# Minibinder substitutions against a Gemmiger thioesterase domain-containing protein

This site asks a binder to satisfy two kinds of chemistry side by side. A helix presents acidic and amide side chains around a small nonpolar patch, while the neighbouring strand offers backbone hydrogen bonds and an exposed tyrosine. The target is a thioesterase domain-containing protein from Gemmiger, possibly a single domain of it, and the binder has 64 residues.

Target sequence: MQTKDQMAGEQLQRLEQESGFMTHNGIQAVYCGEDRAVVQAQVGPNALNCHGTAHGGFLFSLADNCAGLLALADGCSYVTLDASFHFLRAAKPGDMVTATATPVRRGRTVLVERVELTGPDGREMAEGTFTMYRVSSEPPARLR

Starting binder: DERVEAAIRPIAREVASFAKLGRRVIVRFEVDGRVYFVVMRVRTSKRTGRPEAVVKALTSRPRQ

Modelled complex:
């Protein structure tokens, strides 16, 4: 019988490997805790807009994935209810973009998070606030 | 593996500096192209009274 900590590590590994969205976009789950979550992805050719830089939707989806990972850390199921997001600096093909999510307020039903995207030089590329809504006190079925 | 253990030490120090006591943290890292996930919990060291990160599990997968 595996320990709960062994199972949690394997679950995060499986999430990264088996999520169609994460694998399609090359999103790596770097750090997962209740105080912080970190994901990263390299800007590939399929993530480019018509200007040849990272599509705003790609950057937003990386941020949303990071917000979901932070929400997952408390063992409940959440969906994104709302977000406000600012695109501050373009990301170039090949850039490793890192999203970092931190809690602003962890309530009973609503988790408000700050998410910041940084580029390979550490400069801020985007930032925003995500409101996560708890839809179940159970973890997501696909992770059990 | 000495290289895996060496990679974990700075991760453990960083986790101890900011993670909440008793809570699980999972960190992804690579050694020689192989991906690992290390599971840690932070506790108060009986010896120093300061936070320390304790490794609870380690998983790995081959790079494809």
């Amino acid at each position: 019988m595996q320990t709960k900590d062994q199972m949690a590590g394997e679950q995060l590994q499986r999430l990264e490997q088996e999520s169609g969205f994460m694998t399609h976009n090359g999103i790596q789950a770097v750090y997962c805790g209740e105080d912080r979550a970190v994901v990263q992805a390299q800007v590939g050719p399929n993530a480019l807009n018509c200007h040849g830089t990272a599509h705003g939707g790609f950057l937003f989806s990386l941020a949303d994935n990071c917000a979901g990972l932070l929400a997952l850390a408390d063992g409940c199921s959440y969906v994104t209810l709302d977000a406000s997001f600012h695109f501050l600096r373009a990301a170039k093909p090949g850039d490793m973009v890192t999203a970092t999510a931190t809690p602003v307020r962890r309530g009973r039903t609503v988790l408000v998070e700050r998410v910041e995207l940084t580029g390979p030089d550490g400069r801020e590329m985007a930032e925003g606030t995500f409101t996560m809504y708890r839809v179940s006190s159970e973890p997501p079925a696909r992770l059990r | 593996d000495e290289r895996v253990e060496a990679a974990i030490r700075p991760i453990a120090r960083e986790v101890a500096s900011f993670a909440k006591l008793g809570r699980r943290v999972i960190v992804r890292f690579e050694v020689d192209g192989r991906v690992y996930f290390v599971v840690m919990r932070v506790r108060t060291s009986k010896r120093t009274g300061r936070p320390e990160a304790v490794v609870k599990a380690l998983t790995s997968r081959p790079r494809q």

All structures and binding outcomes here are computed, and none is measured.

In the starting model, the binder's first strand pairs with the target's backbone at Val30 and Cys32. Its second and third strands cover the target helix from Asp5 to Gln17. Substitutions always refer to the binder, and each mutant is built from and compared with the running best, initially the starting design.

## 1. F37V

Binder Phe37, on the second strand, rests against Leu12, Gln13 and Glu16 of the target helix. Once F37V is made, the predicted interaction is weakened. Valine touches only target Gly9 and Gln13, and binder Phe18 and Arg28 also lose contacts. The short side chain probably leaves the nonpolar patch at target Leu12 poorly covered.

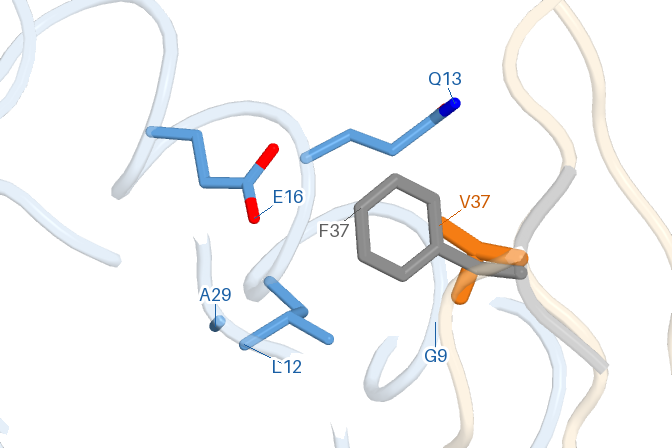
F37V, with the old side chain in gray, the new one in orange, and target Gly9, Leu12, Gln13, Glu16 and Ala29 in blue. Each close-up shows one of several predicted models, with close polar atoms joined by dashes; the description keeps to bonds found in a majority of the models.

## 2. F18W

Phe18, on the binder's helix, lies against target Tyr31 and Arg36. Compared with the running best, the F18W mutant is predicted to bind worse. Tryptophan keeps those partners and adds target Asp35, to which binder Lys20 gains a backbone hydrogen bond. The added contacts do not explain the loss, though a larger ring may suit this charged edge poorly.

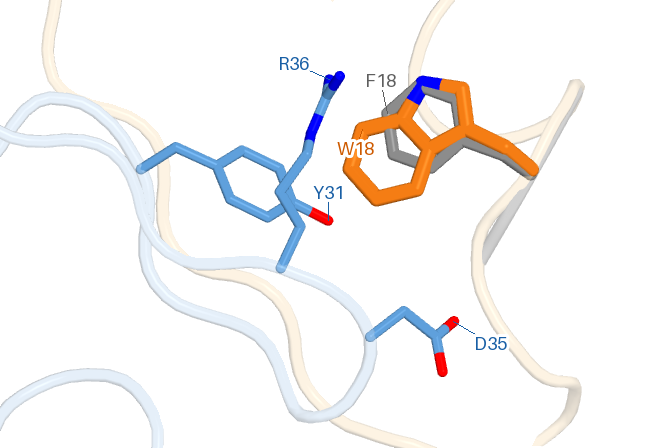
F18W beside target Tyr31, Asp35 and Arg36.

## 3. F37S

F37S puts a small hydroxyl side chain in place of the ring that covers target Leu12, Gln13 and Glu16. Next to the running best, this mutant binds worse in the model. Serine hydrogen-bonds to target Gln13, as do binder Arg61 and the Val35 backbone, while binder Thr59 loses its bond there. These polar contacts apparently cannot replace the ring's packing.

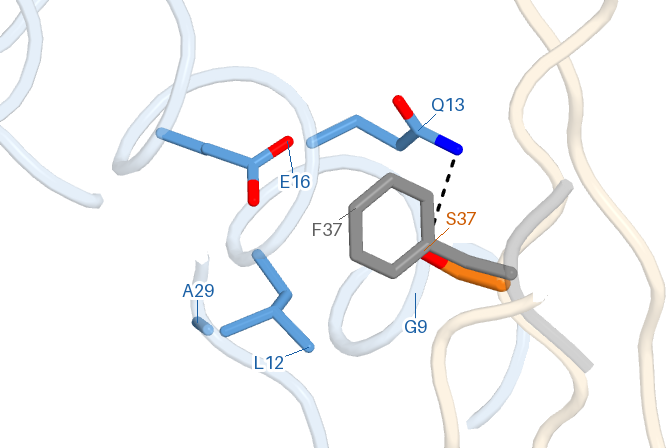
F37S beside target Gly9, Leu12, Gln13, Glu16 and Ala29.

## 4. R63L

Arg63 sits in the binder's terminal loop and has no consistent contact with the target. Were the binder to take on R63L, the predicted result would be better binding. Leucine makes no lasting contact either, so the interface does not explain the gain. R63L is carried forward into the running best.

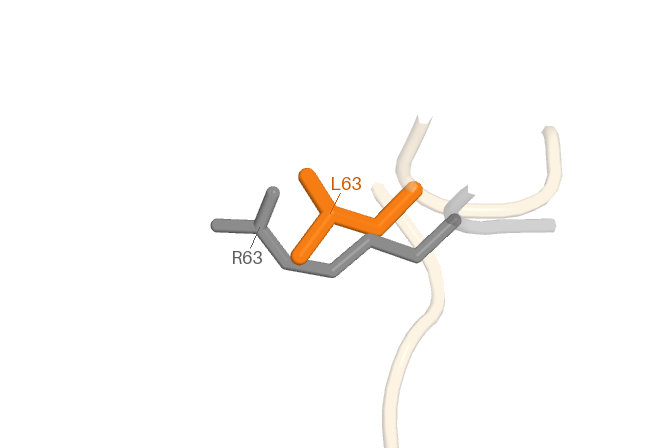
R63L, with no target residue near enough to be drawn.

## 5. E14W

Glu14, on the binder's helix, only grazes target Arg36. Once E14W is made, predicted binding stays about level with the running best. Tryptophan settles against target Tyr31, but this peripheral aromatic contact seems to bring little net benefit. The substitution is not kept.

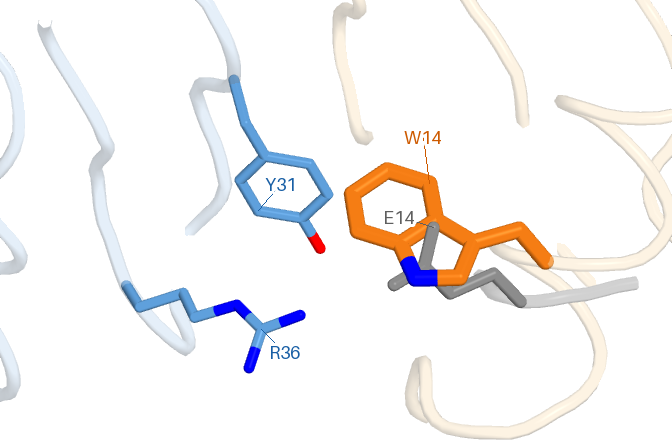
E14W beside target Tyr31 and Arg36.

## 6. E14P, R28V and T59Y

This mutant combines E14P, R28V and T59Y. Binder Glu14 is marginally in touch with target Arg36. Arg28, on the first strand, forms a salt bridge with target Glu16, lies along Gln28, Ala29 and Val30, and shares a backbone hydrogen bond with Val30. Binder Thr59, on the third strand, contacts target Gly9 and Glu10 and hydrogen-bonds to Gln13.

Against the running best, predicted binding is judged far worse, and the model cannot place the binder reliably. Proline could disturb the helix, valine cannot form the salt bridge, and tyrosine may crowd the interface, but their effects cannot be separated here.

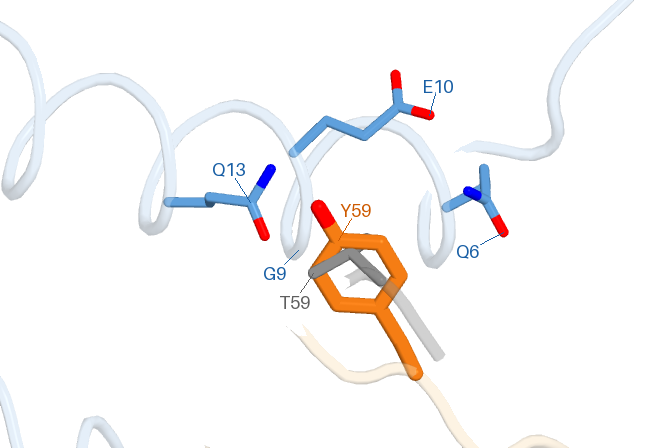
T59Y, with the mutant laid onto the earlier design's pose, beside target Gln6, Gly9, Glu10 and Gln13.

## 7. F37K

F37K introduces a flexible, positively charged chain where phenylalanine meets target Leu12, Gln13 and Glu16. Next to the running best, the mutant is predicted to bind far worse. No trustworthy bound arrangement emerges. Although target Glu16 is nearby, losing the ring and burying a charge beside Leu12 are plausibly too costly.

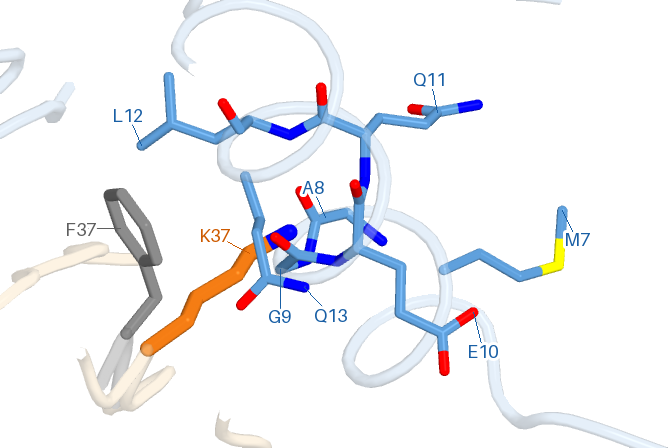
F37K, with the mutant laid onto the earlier design's pose, beside target residues Met7 through Gln13.

## 8. R28K

Binder Arg28 spans the target's strand and helix, lying along Gln28 to Val30 and pairing with Glu16. Were the binder to take on R28K, the predicted result would be a large loss of binding.

Lysine keeps the salt bridge and backbone bond, and hydrogen-bonds to target Gln28. However, binder Phe37, Thr59 and Ser60 lose contacts with the target helix. Charge alone seems insufficient, and arginine's longer reach and flat guanidinium group may help seat the surrounding residues.

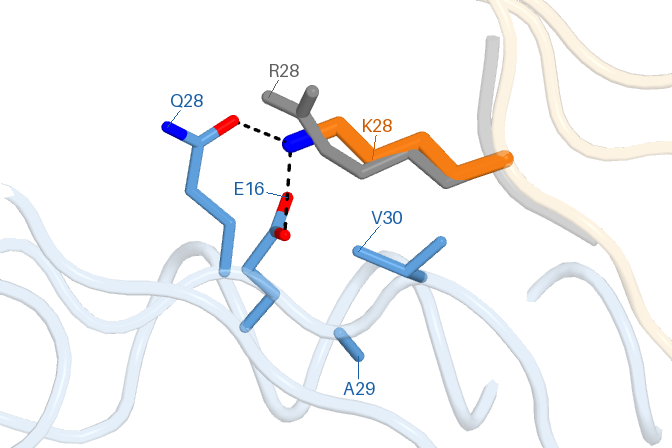
R28K beside target Glu16, Gln28, Ala29 and Val30.

## 9. R24E

Arg24, on the binder's first strand, forms a salt bridge with target Asp5 and touches Ala8. Once R24E is made, the modelled interaction is severely undermined. Glutamate places a negative charge close to Asp5, and binder Phe37 and Thr59 lose contacts farther along the target helix. Turning an attraction into a repulsion is the likely cause.

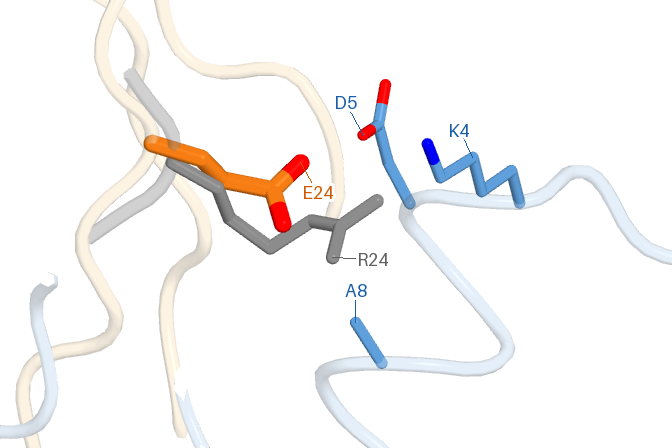
R24E beside target Lys4, Asp5 and Ala8.

## 10. F37Y

F37Y adds a hydroxyl to the ring that sits over target Leu12, Gln13 and Glu16. Compared with the running best, its predicted binding is judged worse. Tyrosine keeps these contacts and hydrogen-bonds to Glu16, but binder Thr59 comes away from target Gly9 and Glu10. Accommodating the hydroxyl may shift the binder's sheet enough to outweigh the new bond.

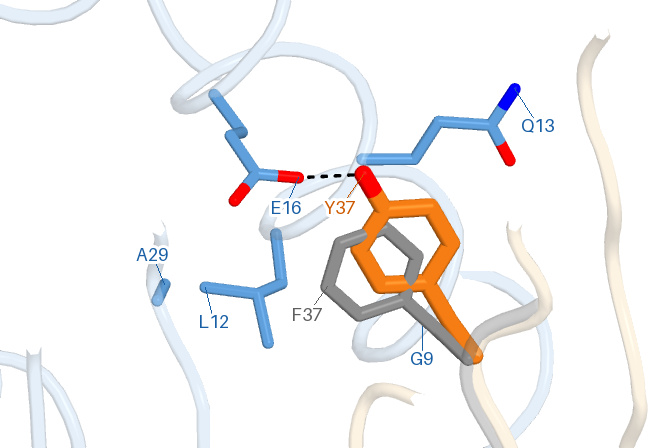
F37Y beside target Gly9, Leu12, Gln13, Glu16 and Ala29.

## 11. R61Q

Arg61, on the binder's third strand, lies against target Gln13 and Gln17 and forms a salt bridge with Glu16. Next to the running best, the R61Q mutant is expected to bind worse. Glutamine merely brushes Gln13 and Gln17, and the salt bridge is gone. This end of the target helix appears to reward a long, positive side chain.

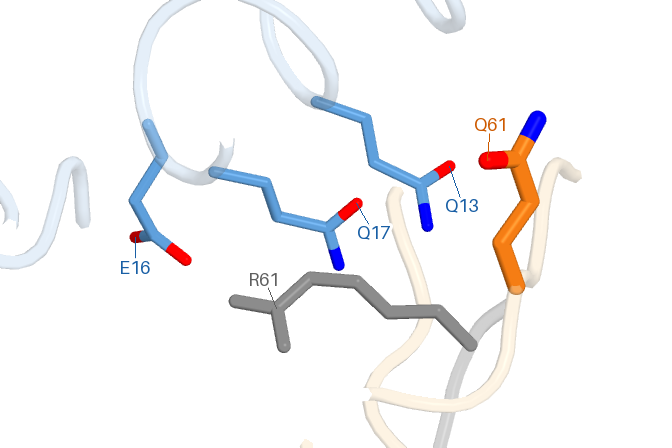
R61Q beside target Gln13, Glu16 and Gln17.

## 12. F18Q

F18Q replaces the ring resting on target Tyr31 and Arg36 with an amide. Were the binder to adopt it, the predicted result would be an improvement in binding. Glutamine gives up the ring's packing but hydrogen-bonds to Arg36, and binder Lys20 gains contact with target Asp35. A polar group probably suits this charged edge better than a large hydrophobic ring. F18Q joins R63L in the running best.

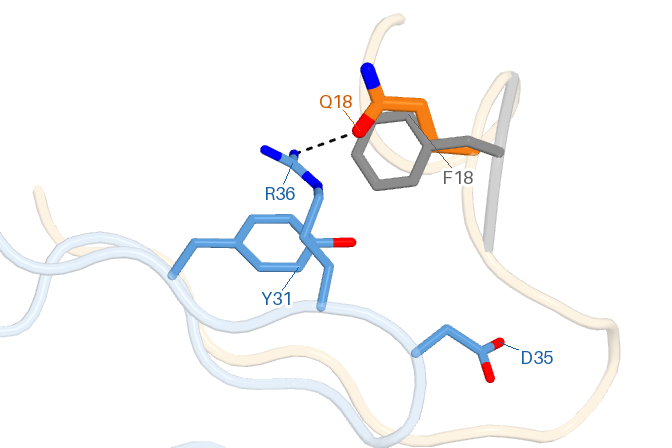
F18Q beside target Tyr31, Asp35 and Arg36.

## 13. A19T, M40L and T59V

A19T alters a binder loop residue that skims target Tyr31, and M40L a second-strand residue with no persistent target contact. T59V removes a hydroxyl from the threonine that touches target Gly9 and Glu10 and hydrogen-bonds to Gln13. Once all three are made, the predicted interaction is strengthened.

Binder Thr19 and Leu40 remain as uninvolved as their predecessors, while Val59 fits against target Gly9, Glu10 and Gln13 without the hydrogen bond. Binder Lys20 loses contact with target Asp35, and binder Arg24 loses packing against target Asp5 but keeps the salt bridge. Nonpolar packing at position 59 or a steadier binder fold could contribute, but no single substitution can be credited. All three are carried forward.

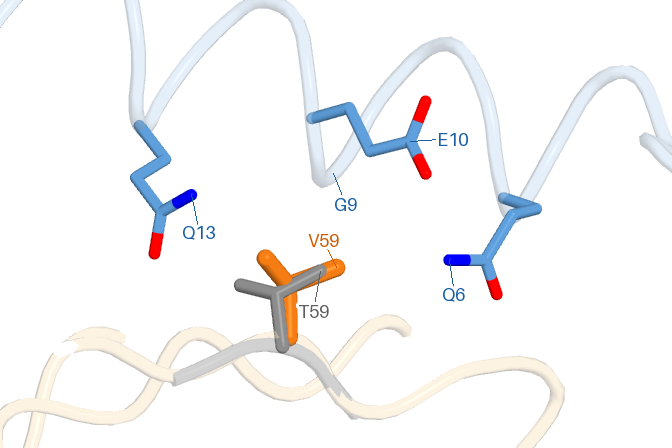
T59V beside target Gln6, Gly9, Glu10 and Gln13.

## 14. R28L

R28L puts a nonpolar side chain where arginine links target Glu16 with the strand from Gln28 to Val30. Against the running best, predicted binding is judged far worse. Leucine retains target Ala29, Val30 and the backbone bond, but loses Glu16 and Gln28. Strand pairing apparently cannot make up for arginine's reach and charge.

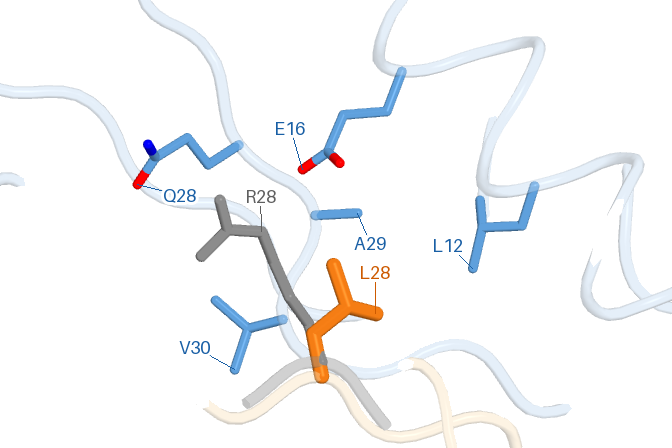
R28L beside target Leu12, Glu16, Gln28, Ala29 and Val30.

## 15. R28P

R28P changes both the side chain that pairs with target Glu16 and the backbone that bonds to target Val30. Next to the running best, this mutant binds far worse in the model, which finds no dependable placement for it. Proline has neither a charge nor a backbone NH, so it probably disrupts strand pairing as well as removing the salt bridge.

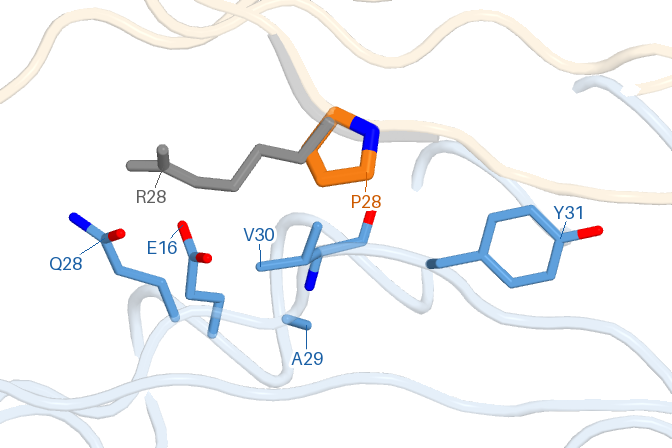
R28P, with the mutant laid onto the earlier design's pose, beside target Glu16, Gln28, Ala29, Val30 and Tyr31.

## 16. R24G, F37I and K56R

R24G removes the side chain that meets target Asp5 and Ala8, and F37I replaces the ring over target Leu12, Gln13 and Glu16. K56R changes a third-strand lysine that touches target Asp5. Were the binder to take on all three, the predicted result would be a steep loss of binding.

Binder Gly24 has only a glancing contact with target Gly33, and binder Ile37 reaches target Gly9, Leu12 and Gln13 but not Glu16. New salt bridges join binder Arg56 to target Asp5 and binder Glu14 to target Arg36, apparently without compensating. The loss fits earlier results at positions 24 and 37, though it cannot be assigned to one substitution.

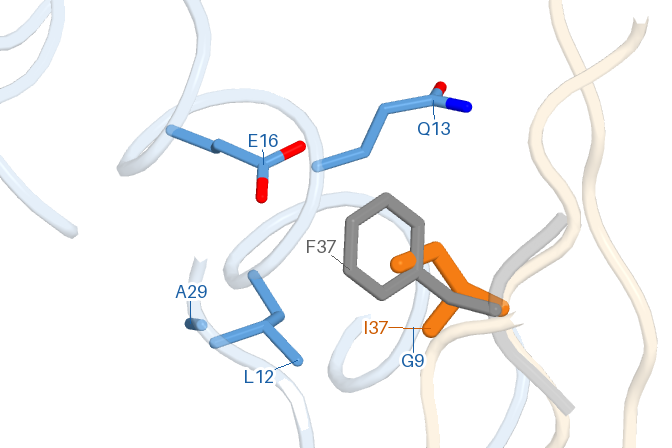
F37I beside target Gly9, Leu12, Gln13, Glu16 and Ala29.

## 17. V39M

Val39, on the binder's second strand, sits against target Asp5. Once V39M is made, the predicted interaction is greatly weakened. Methionine also reaches target Gly9, but binder Arg24 loses contact with target Ala8, and binder Arg41 loses packing against Asp5. The longer chain may crowd these arginines, and it is also less suited to a strand than valine.

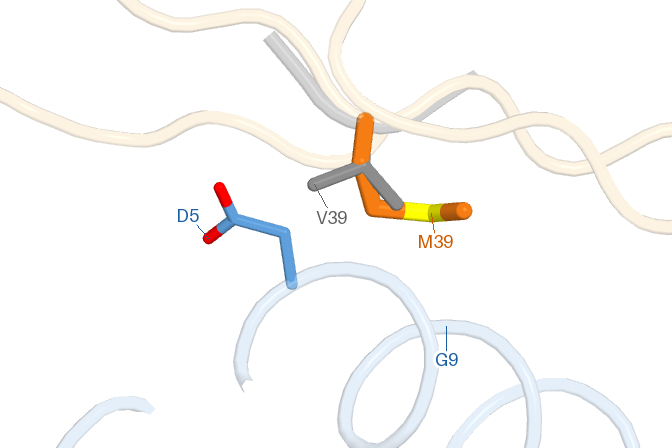
V39M beside target Asp5 and Gly9.

## 18. Q18H

Binder Gln18 hydrogen-bonds to target Arg36. Compared with the running best, the Q18H mutant's predicted binding is judged roughly equivalent. Histidine loses that bond and only lightly touches target Asp35. This suggests that moderate size and polarity matter more here than the particular hydrogen bond. Gln18 stays.

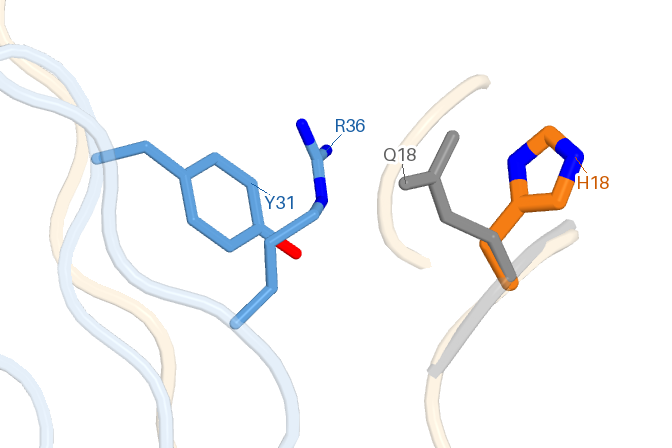
Q18H beside target Tyr31 and Arg36.

## The best design and what the target wants

The best design overall comes from mutant 13 and carries F18Q, A19T, M40L, T59V and R63L. It is predicted to bind far better than the starting design, with a confidently modelled interface.

Final binder: DERVEAAIRPIAREVASQTKLGRRVIVRFEVDGRVYFVVLRVRTSKRTGRPEAVVKALVSRPLQ

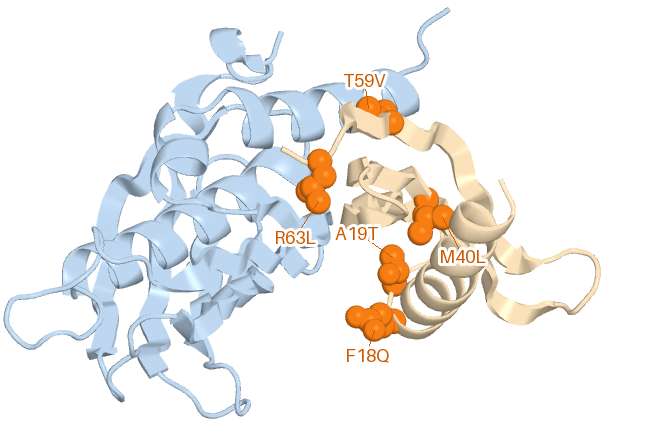
The final complex, with the target in pale blue, the binder in pale orange, and side chains that differ from the start as orange spheres.

The predictions favor a binder strand paired with the target's edge strand, with binder Ile26 and Arg28 bonding to the backbones of target Cys32 and Val30. Around that pairing, they favor arginines facing the target's acids: binder Arg28 and Arg61 at Glu16, and binder Arg24 at Asp5. Binder Arg41 also pairs with target Asp5, binder Arg23 pairs with target Glu34 and Asp35, and binder Val25 and Val27 flank target Tyr31, though none of these is varied here.

Over target Leu12, the predictions favor phenylalanine at binder position 37, ahead of smaller, charged or hydroxyl-bearing alternatives. A compact valine suits position 39. Position 18 does better with a moderately sized polar residue, glutamine or histidine, than with a large hydrophobic ring. Val59, Thr19 and Leu40 are supported only as a group, and the predicted benefit of Leu63 has no explanation in the contacts.

The predictions argue against replacing Arg28, even with lysine, and against proline in the paired strand, a negative charge beside target Asp5, or methionine at position 39. They favor preserving the existing fit along the target helix over adding a contact that displaces its neighbours.